# Reading a nanobody interface on a ribbon-helix-helix protein

The target is a ribbon-helix-helix domain-containing protein from Alphaproteobacteria, or possibly one domain of it.

Target sequence: MNRPLKRSFRIRGHRTSLSLEEPFWEALREIADSENKTLAGLVAEIDAKRNATASGLSGAIRVFILDHYRRRYRDDM

The site is mostly helical. Target residues P23, F24, A27, I65, L66, Y69 and Y73 offer a largely nonpolar surface, accompanied by the charges of E26, E30 and R70. Loops contribute N2, E21, D75 and M77.

The binder is a nanobody, with this starting sequence: DVQLQASGGGSVQAGGSLRLSCVASQNLKPYQLVGWYRQVPGSQRERVALIIVIIPHYAGSVEGRFTISRDNAKNSIYLQMNNLKPEDSAVYYCRAASNSDYWGQGTQVTVSS

The predicted pose of the binder on its target:
């Protein structure tokens, strides 16, 4: 079952709420751990890098996670 | 370490179906990439179908005919292969990866015309 789960963060002094499916939260935590970052820290980095476009933050995080694993495990190498 | 055991291969006539299974020795839930690859002797191993987190991705040659799924309760990854073609003949390998990268030993699929 993959209902989005809401979690709140403080990012640059603001409270931000995000909704992601549990498997995406687990993947985001794994990435944060592998890079020696807090979950909130990684979310802040993703938010900053998306150049404040109209895209939703939750969507940007899903794309970041998928790109992370796709680049890491490409089969055409 | 995780051990992956692939099974379900065999011989089938073109147009037929097979279902591959891959059973892990440990819980698969931590593995953010699971999937199936295939290899014909003398060629490079190629991607067939992956699940990255919860999103499936397919090679163009199998899209619409193959369906990948995972069942974390059974520590298993499946590949349903329909409308098989002789070009699908290969050894099929399952994979589970996150920070670590594990491969099954393969199961032979042979499709005769």
């Amino acid at each position: 079952m993959n209902r989005p789960l809401k979690r709140s963060f403080r990012i640059r002094g603001h409270r931000t709420s995000l909704s992601l499916e549990e498997p995406f939260w687990e993947a985001l935590r794994e990435i944060a751990d592998s890079e020696n970052k807090t979950l909130a820290g990684l979310v802040a980095e993703i938010d900053a890098k998306r150049n404040a476009t109209a895209s939703g933050l939750s969507g940007a995080i899903r794309v970041f996670i998928l790109d992370h694993y796709r680049r890491r495990y490409r089969d055409d190498m | 370490d995780v051990q992956l055991q692939a099974s379900g291969g065999g011989s089938v006539q073109a147009g037929g179906s097979l279902r591959l299974s891959c059973v892990a020795s440990q819980n698969l839930k931590p593995y953010q990439l699971v999937g199936w690859y295939r290899q014909v002797p003398g060629s490079q191993r190629e991607r067939v179908a992956l699940i990255i987190v919860i999103i499936p991705h397919y090679a163009g040659s199998v899209e619409g005919r193959f369906t990948i799924s995972r069942d974390n309760a059974k520590n298993s990854i499946y590949l349903q292969m329909n409308n098989l073609k002789p070009e699908d003949s290969a050894v099929y390998y399952c994979r589970a990866a996150s920070n670590s990268d594990y491969w099954g030993q393969g199961t032979q699929v042979t499709v005769s015309s």

Numbering runs sequentially along each chain and follows no antibody scheme. All structures and changes in binding described here are computed predictions, with no measurement to confirm them.

At the start, the binder's CDR2 lays I52, V53, I54 and I55 across the nonpolar surface. Binder residues L33 in CDR1 and R95, A97 and S98 in CDR3 gather around target Y73. Each design mutates the incumbent, the best sequence so far, and is compared with it.

## Around target Y73 and F24

The first design, S98W/N99R in CDR3, scores below the incumbent. Binder S98 hydrogen-bonds to target E30 and has a backbone hydrogen bond with Y73, while binder N99 only grazes the target. Tryptophan lacks serine's small hydroxyl and needs much more room, which may be the problem. However, the mutant cannot be placed reliably, and neither mutation can be singled out.

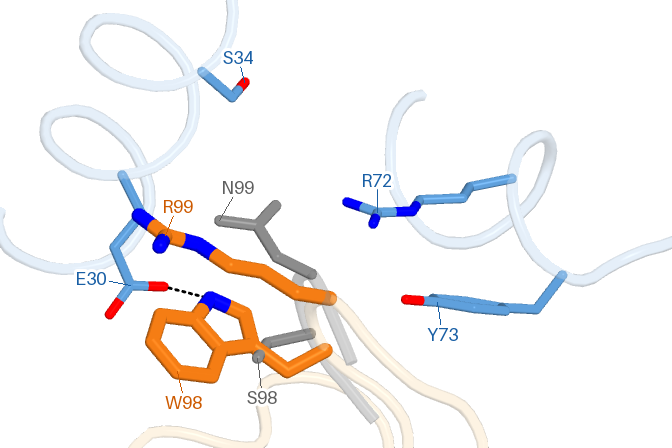
S98W/N99R, with old side chains in gray, new ones in orange and target E30, S34, R72 and Y73 in blue. In every panel, a dashed line is a polar contact in that particular model; the text goes by what most predictions agree on, which may be fewer bonds.

L33I in CDR1 ranks far lower than the incumbent. The leucine rests against target Y73, and with isoleucine the model finds no dependable arrangement. The two are isomers of similar hydrophobicity, but isoleucine branches closer to the backbone, so shape seems to matter at this position.

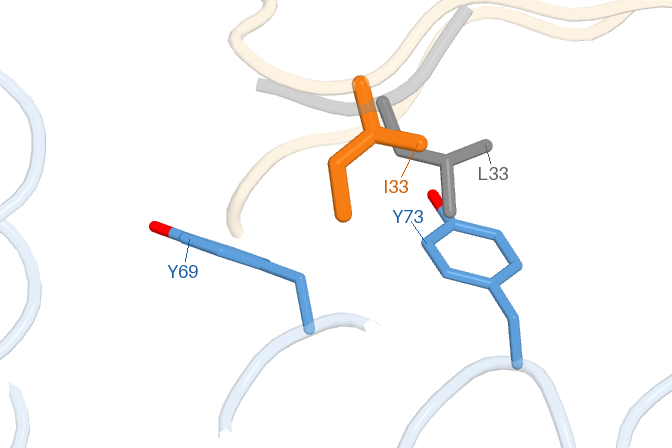
L33I beside target Y69 and Y73.

With V53W in CDR2, the modelled interaction is about as strong as before. Valine contacts target P23 and F24, whereas tryptophan meets F24, A27, I65 and Y69, and the binder shifts. Binder Q32 trades target A27 for E30 and Y73, binder L33 reaches D76, and binder I52 loses L66 and R70. The gains plausibly cancel the losses, and valine stays.

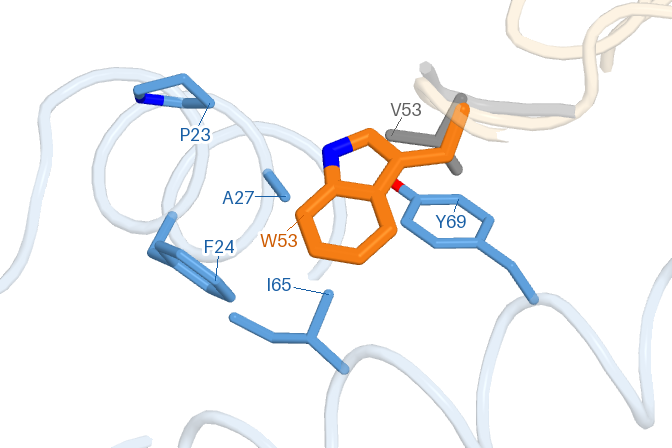
V53W with target P23, F24, A27, I65 and Y69, the old binder laid onto the new pose.

L33M/R95T is expected to hurt. Both original binder residues lie against target Y73, and the mutant gives no trustworthy structure. Methionine is more flexible than leucine and threonine much shorter than arginine, so either could loosen the enclosure around that ring.

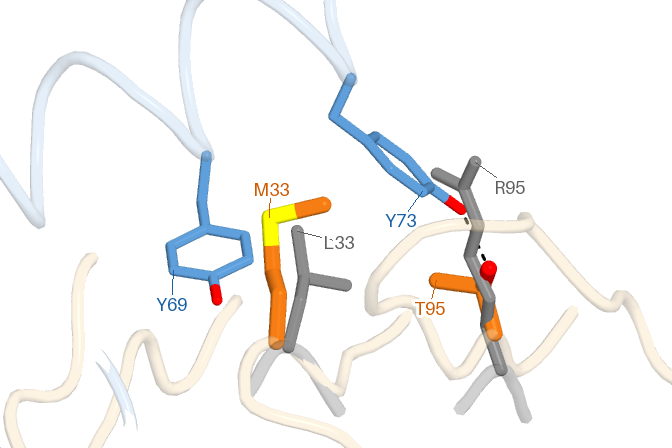
L33M/R95T near target Y69 and Y73.

The pair V53I/A97Y ranks lower than the incumbent. Binder V53 sits on target P23 and F24, and binder A97 on Y73. Both mutations add bulk where contact already exists, so crowding is conceivable, but the mutant's placement is too uncertain to show it.

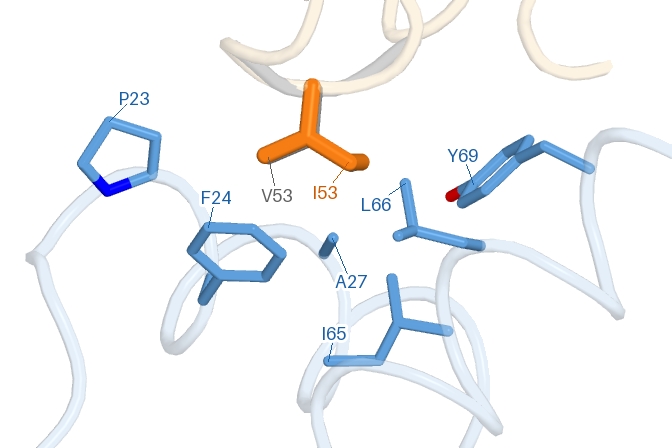
V53I among target P23, F24, A27, I65, L66 and Y69.

N99K in CDR3 scores about level with the incumbent and is not kept. Asparagine brushes target E30, S34, R72 and Y73, while lysine makes a backbone hydrogen bond with R72. Its positive charge forms no salt bridge here, which may be why so little changes.

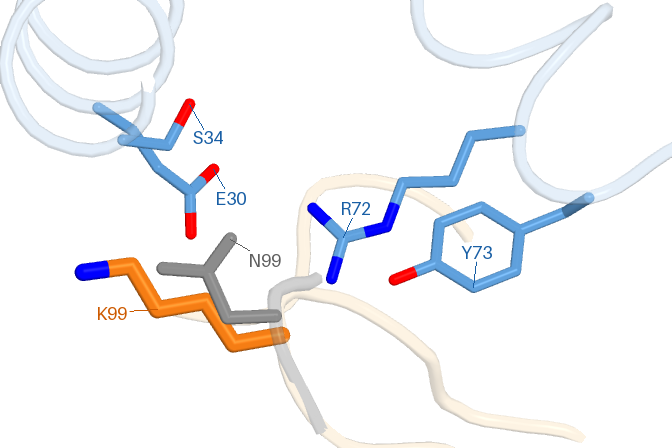
N99K near target E30, S34, R72 and Y73.

Under V53H/N99K, the modelled interaction gets much weaker. No reliable structure shows what becomes of binder V53's contacts with target P23 and F24. Since N99K alone is neutral, suspicion falls on the histidine, whose polar ring may be a poor partner for this nonpolar patch.

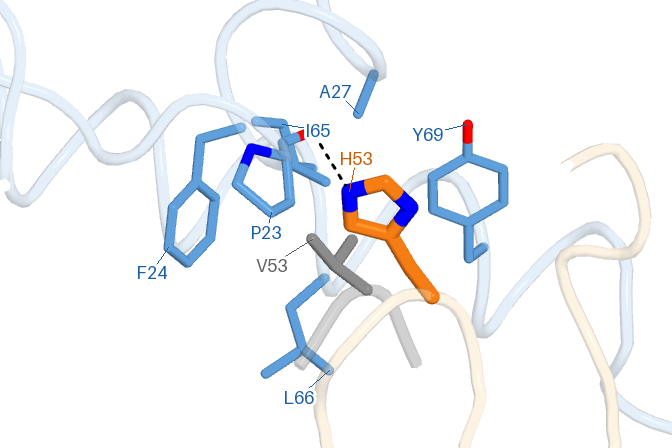
V53H with target P23, F24 and their neighbours.

V53L scores far below the incumbent. Leucine preserves the hydrophobic character that valine presents to target P23 and F24, yet the binder no longer settles into a credible position. Size alone cannot explain this, because the larger tryptophan is tolerated with a shift. Perhaps the original arrangement needs valine's shape, and tryptophan happens to support an alternative.

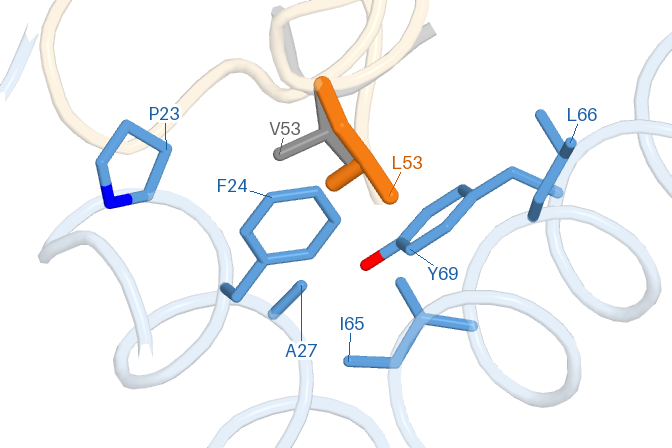
V53L facing target P23, F24, A27, I65, L66 and Y69.

One position along, I54M leaves the ranking essentially unchanged. Methionine keeps isoleucine's contacts with target P23 and F24 and adds E21, while binder framework residues Y37 and W103 pick up target M77. Extra contacts need not mean a better design, and the starting sequence remains the incumbent.

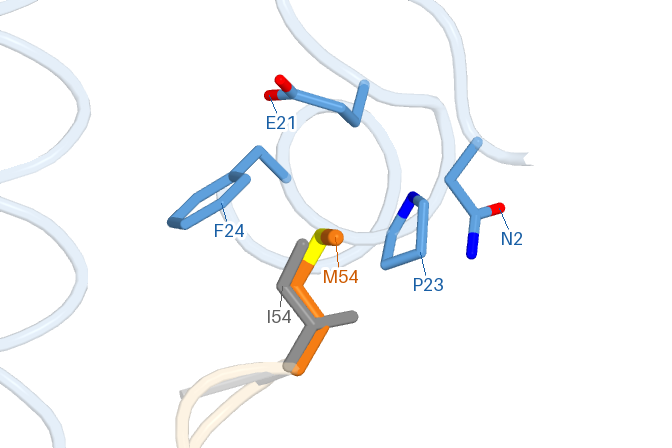
I54M beside target N2, E21, P23 and F24.

## Target R70 and the neighbouring nonpolar surface

H57E in CDR2 scores above the starting sequence and becomes the incumbent. Histidine has no consistent partner on the target, whereas glutamate forms a salt bridge with R70 and a hydrogen bond to Y73. The likely benefit is that an idle position now supplies a negative charge opposite a positive one.

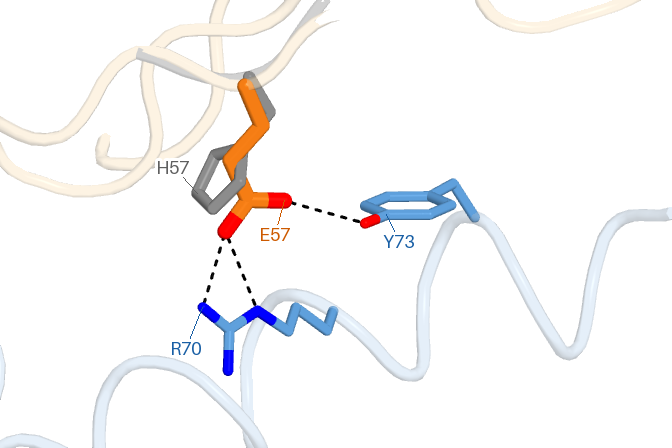
H57E with target R70 and Y73.

On this new background, V53A/S98N is expected to hurt. Alanine still touches target P23 and F24. Binder S98 has a backbone hydrogen bond with target R72 in this incumbent, while asparagine makes one with Y73 and leans on E30. Elsewhere, binder Q32, R45 and R95 gain target P23, M77 and Y73 respectively, and binder I52 loses R70. Alanine may fill the patch less well than valine, though the two mutations cannot be separated.

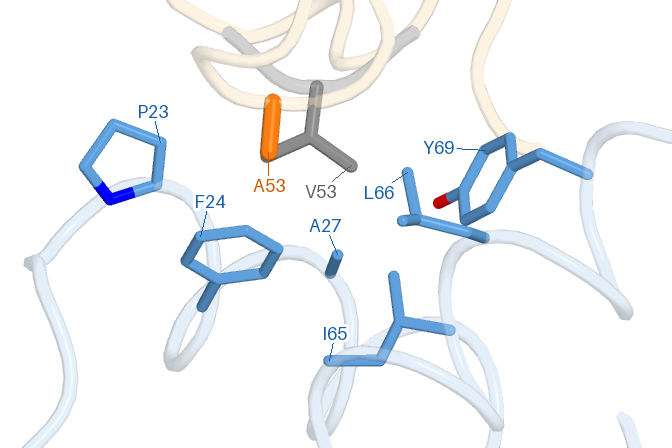
V53A among target P23, F24, A27, I65, L66 and Y69.

L33T makes the modelled interaction weaker. In this incumbent the leucine lies against target Y69, and threonine contacts Y73 instead. Threonine is smaller and more polar and, like isoleucine, branches next to the backbone. Together the two single mutations suggest that leucine's reach and shape suit these tyrosines.

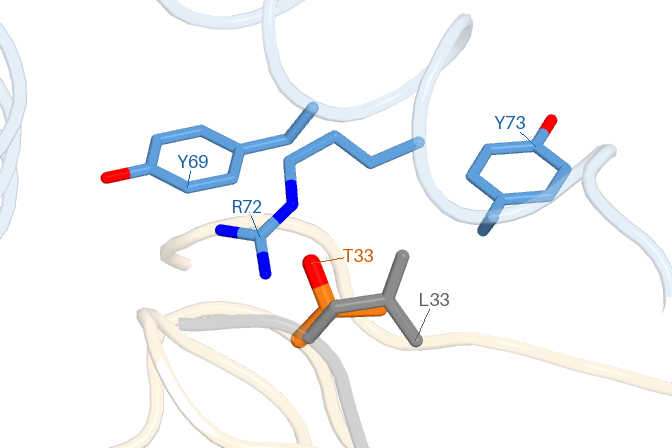
L33T near target Y69, R72 and Y73.

## Across the helices, from target E26 and E30 to L66 and R70

Q32H/I55V ranks higher, and both mutations join H57E in the incumbent. In CDR1, histidine retains glutamine's contacts with target A27 and Y69 and adds E26. In CDR2, valine touches target L66 as isoleucine does, and elsewhere binder R95 gains contact with Y73. The flat histidine ring may fit well against these helices, but this design cannot apportion the credit.

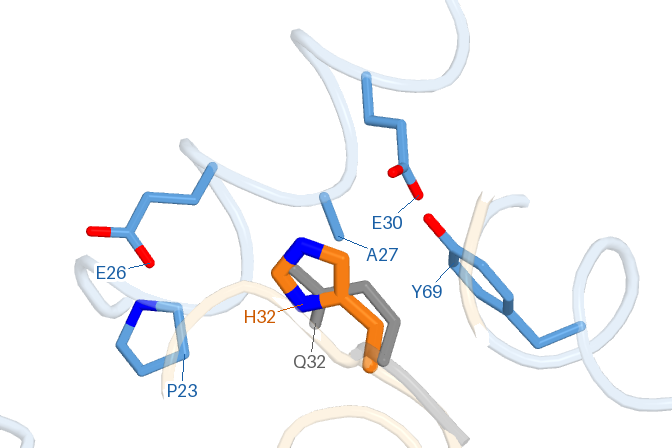
Q32H with target P23, E26, A27, E30 and Y69.

N99K/S100G in CDR3 is expected to help, and the pair is carried forward. Lysine turns asparagine's simple contact with target E30 into a salt bridge, while position 100 only skims Y73 as either serine or glycine. Binder R45 also gains target M77, and binder S98 gains Y69. The salt bridge is the conspicuous change, but glycine permits backbone angles that other residues disfavor and could help the loop settle.

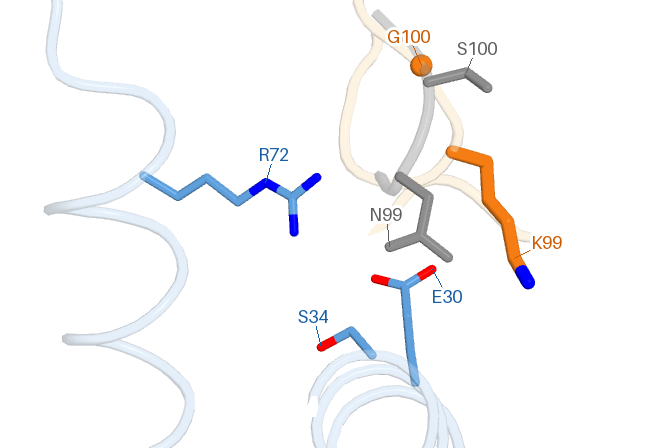
N99K/S100G near target E30, S34 and R72.

In CDR2, I52L/V55Y scores below the incumbent. Binder I52 lies against target L66 and Y69, and leucine gives up both for R70. Tyrosine at position 55 keeps target L66 and adds F24, while binder K99 gains packing against E30. Losing the nonpolar contacts at position 52 may outweigh these additions, or the tyrosine may itself be too bulky.

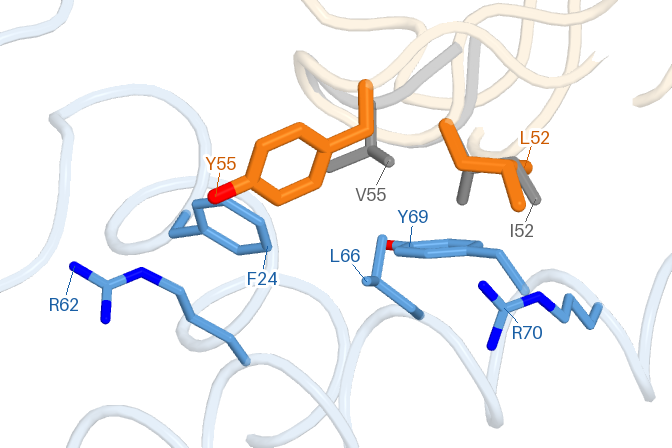
I52L/V55Y with target F24, R62, L66, Y69 and R70.

With H32Q/G100A, the modelled interaction gets weaker. Glutamine keeps target A27 and Y69 but loses E26, and alanine lacks even glycine's faint contact with Y73. Binder S98 loses target Y69 and gains a backbone hydrogen bond with R72, while binder R45 leaves M77. Contacts that arrived with the two most recent incumbents thus disappear, which is consistent with a role for H32, G100 or both.

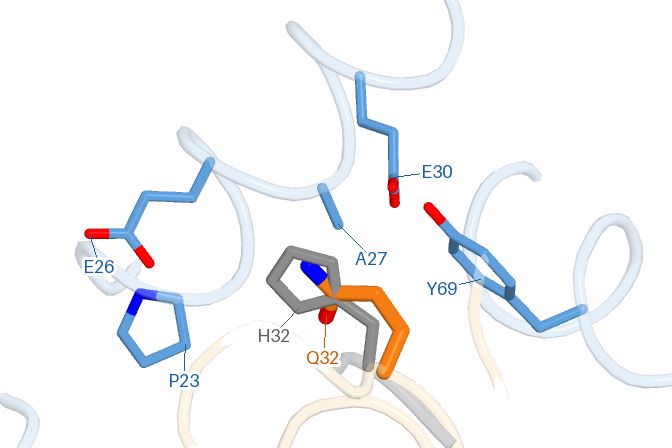
H32Q beside target P23, E26, A27, E30 and Y69.

The reversion K99N ranks about even with the incumbent, so lysine stays. The salt bridge to target E30 gives way to a glancing contact at no evident cost. This agrees with the neutral result for N99K alone and suggests that the glycine supplies most of the benefit of N99K/S100G. An exposed salt bridge often adds little, since water already solvates both charges well.

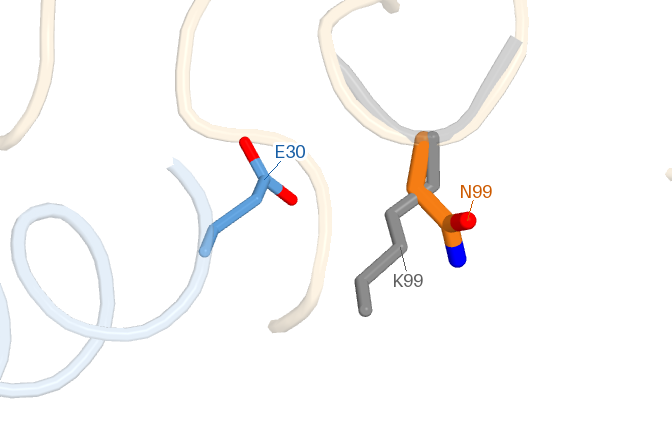
K99N opposite target E30.

H32G/E57I is expected to hurt badly. Glycine reduces histidine's contacts with target E26, A27 and Y69 to a light touch on Y69. Isoleucine only grazes target R70 and has no charge to pair with it. Binder R47 gains a salt bridge with target D75, and binder S98 loses Y69. The drop probably reflects lost packing, lost charge pairing or both, in unknown proportions.

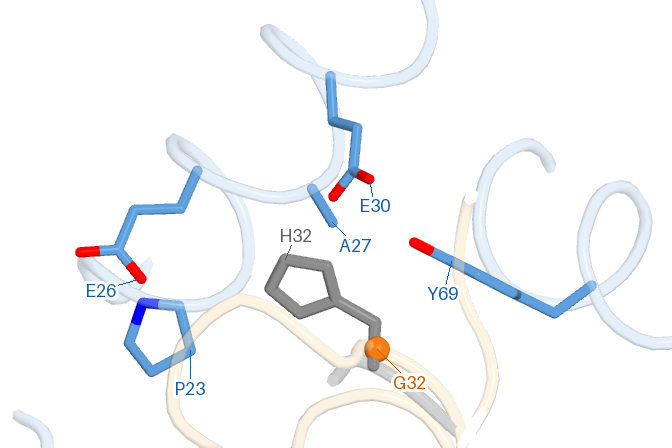
H32G with target P23, E26, A27, E30 and Y69.

## The whole interface

The best design overall carries Q32H/I55V/H57E/N99K/S100G. It ranks far higher than the starting sequence, and its interface is predicted with confidence.

Final sequence: DVQLQASGGGSVQAGGSLRLSCVASQNLKPYHLVGWYRQVPGSQRERVALIIVIVPEYAGSVEGRFTISRDNAKNSIYLQMNNLKPEDSAVYYCRAASKGDYWGQGTQVTVSS

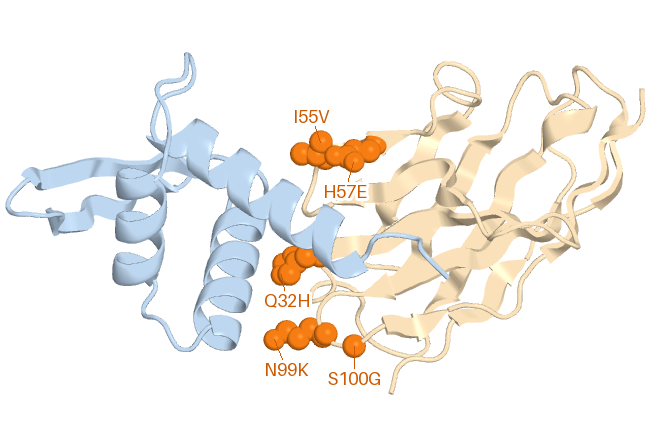
The final complex, with the target in pale blue, the binder in pale orange and side chains that differ from the start as orange spheres.

The predictions favor a binder that covers the target's nonpolar surface with closely fitted hydrophobic side chains. In CDR2, I52 and V55 meet target L66, while V53 and I54 meet P23 and F24, with methionine also tolerated at position 54. Binder L33 lies against target Y69 and Y73, and binder R95, A97, S98 and D101 surround Y73. Framework residues Y37, R45 and W103 extend the interface to target D75 and M77.

Around this core, the clearest preference is for a negative charge at binder position 57, opposite target R70. Histidine at position 32 is favored in company with valine at 55, although neither is tested alone. Glycine appears useful at position 100, while 99 accepts lysine or asparagine.

The predictions argue against isoleucine or threonine at binder position 33, leucine and probably histidine at 53, and giving up H32 and E57 together. Designs with large aromatics at 55, 97 or 98 also rank lower, though each carries a second mutation. Above all, they favor keeping the shapes of binder L33 and V53, where even a conservative swap can carry a large predicted cost.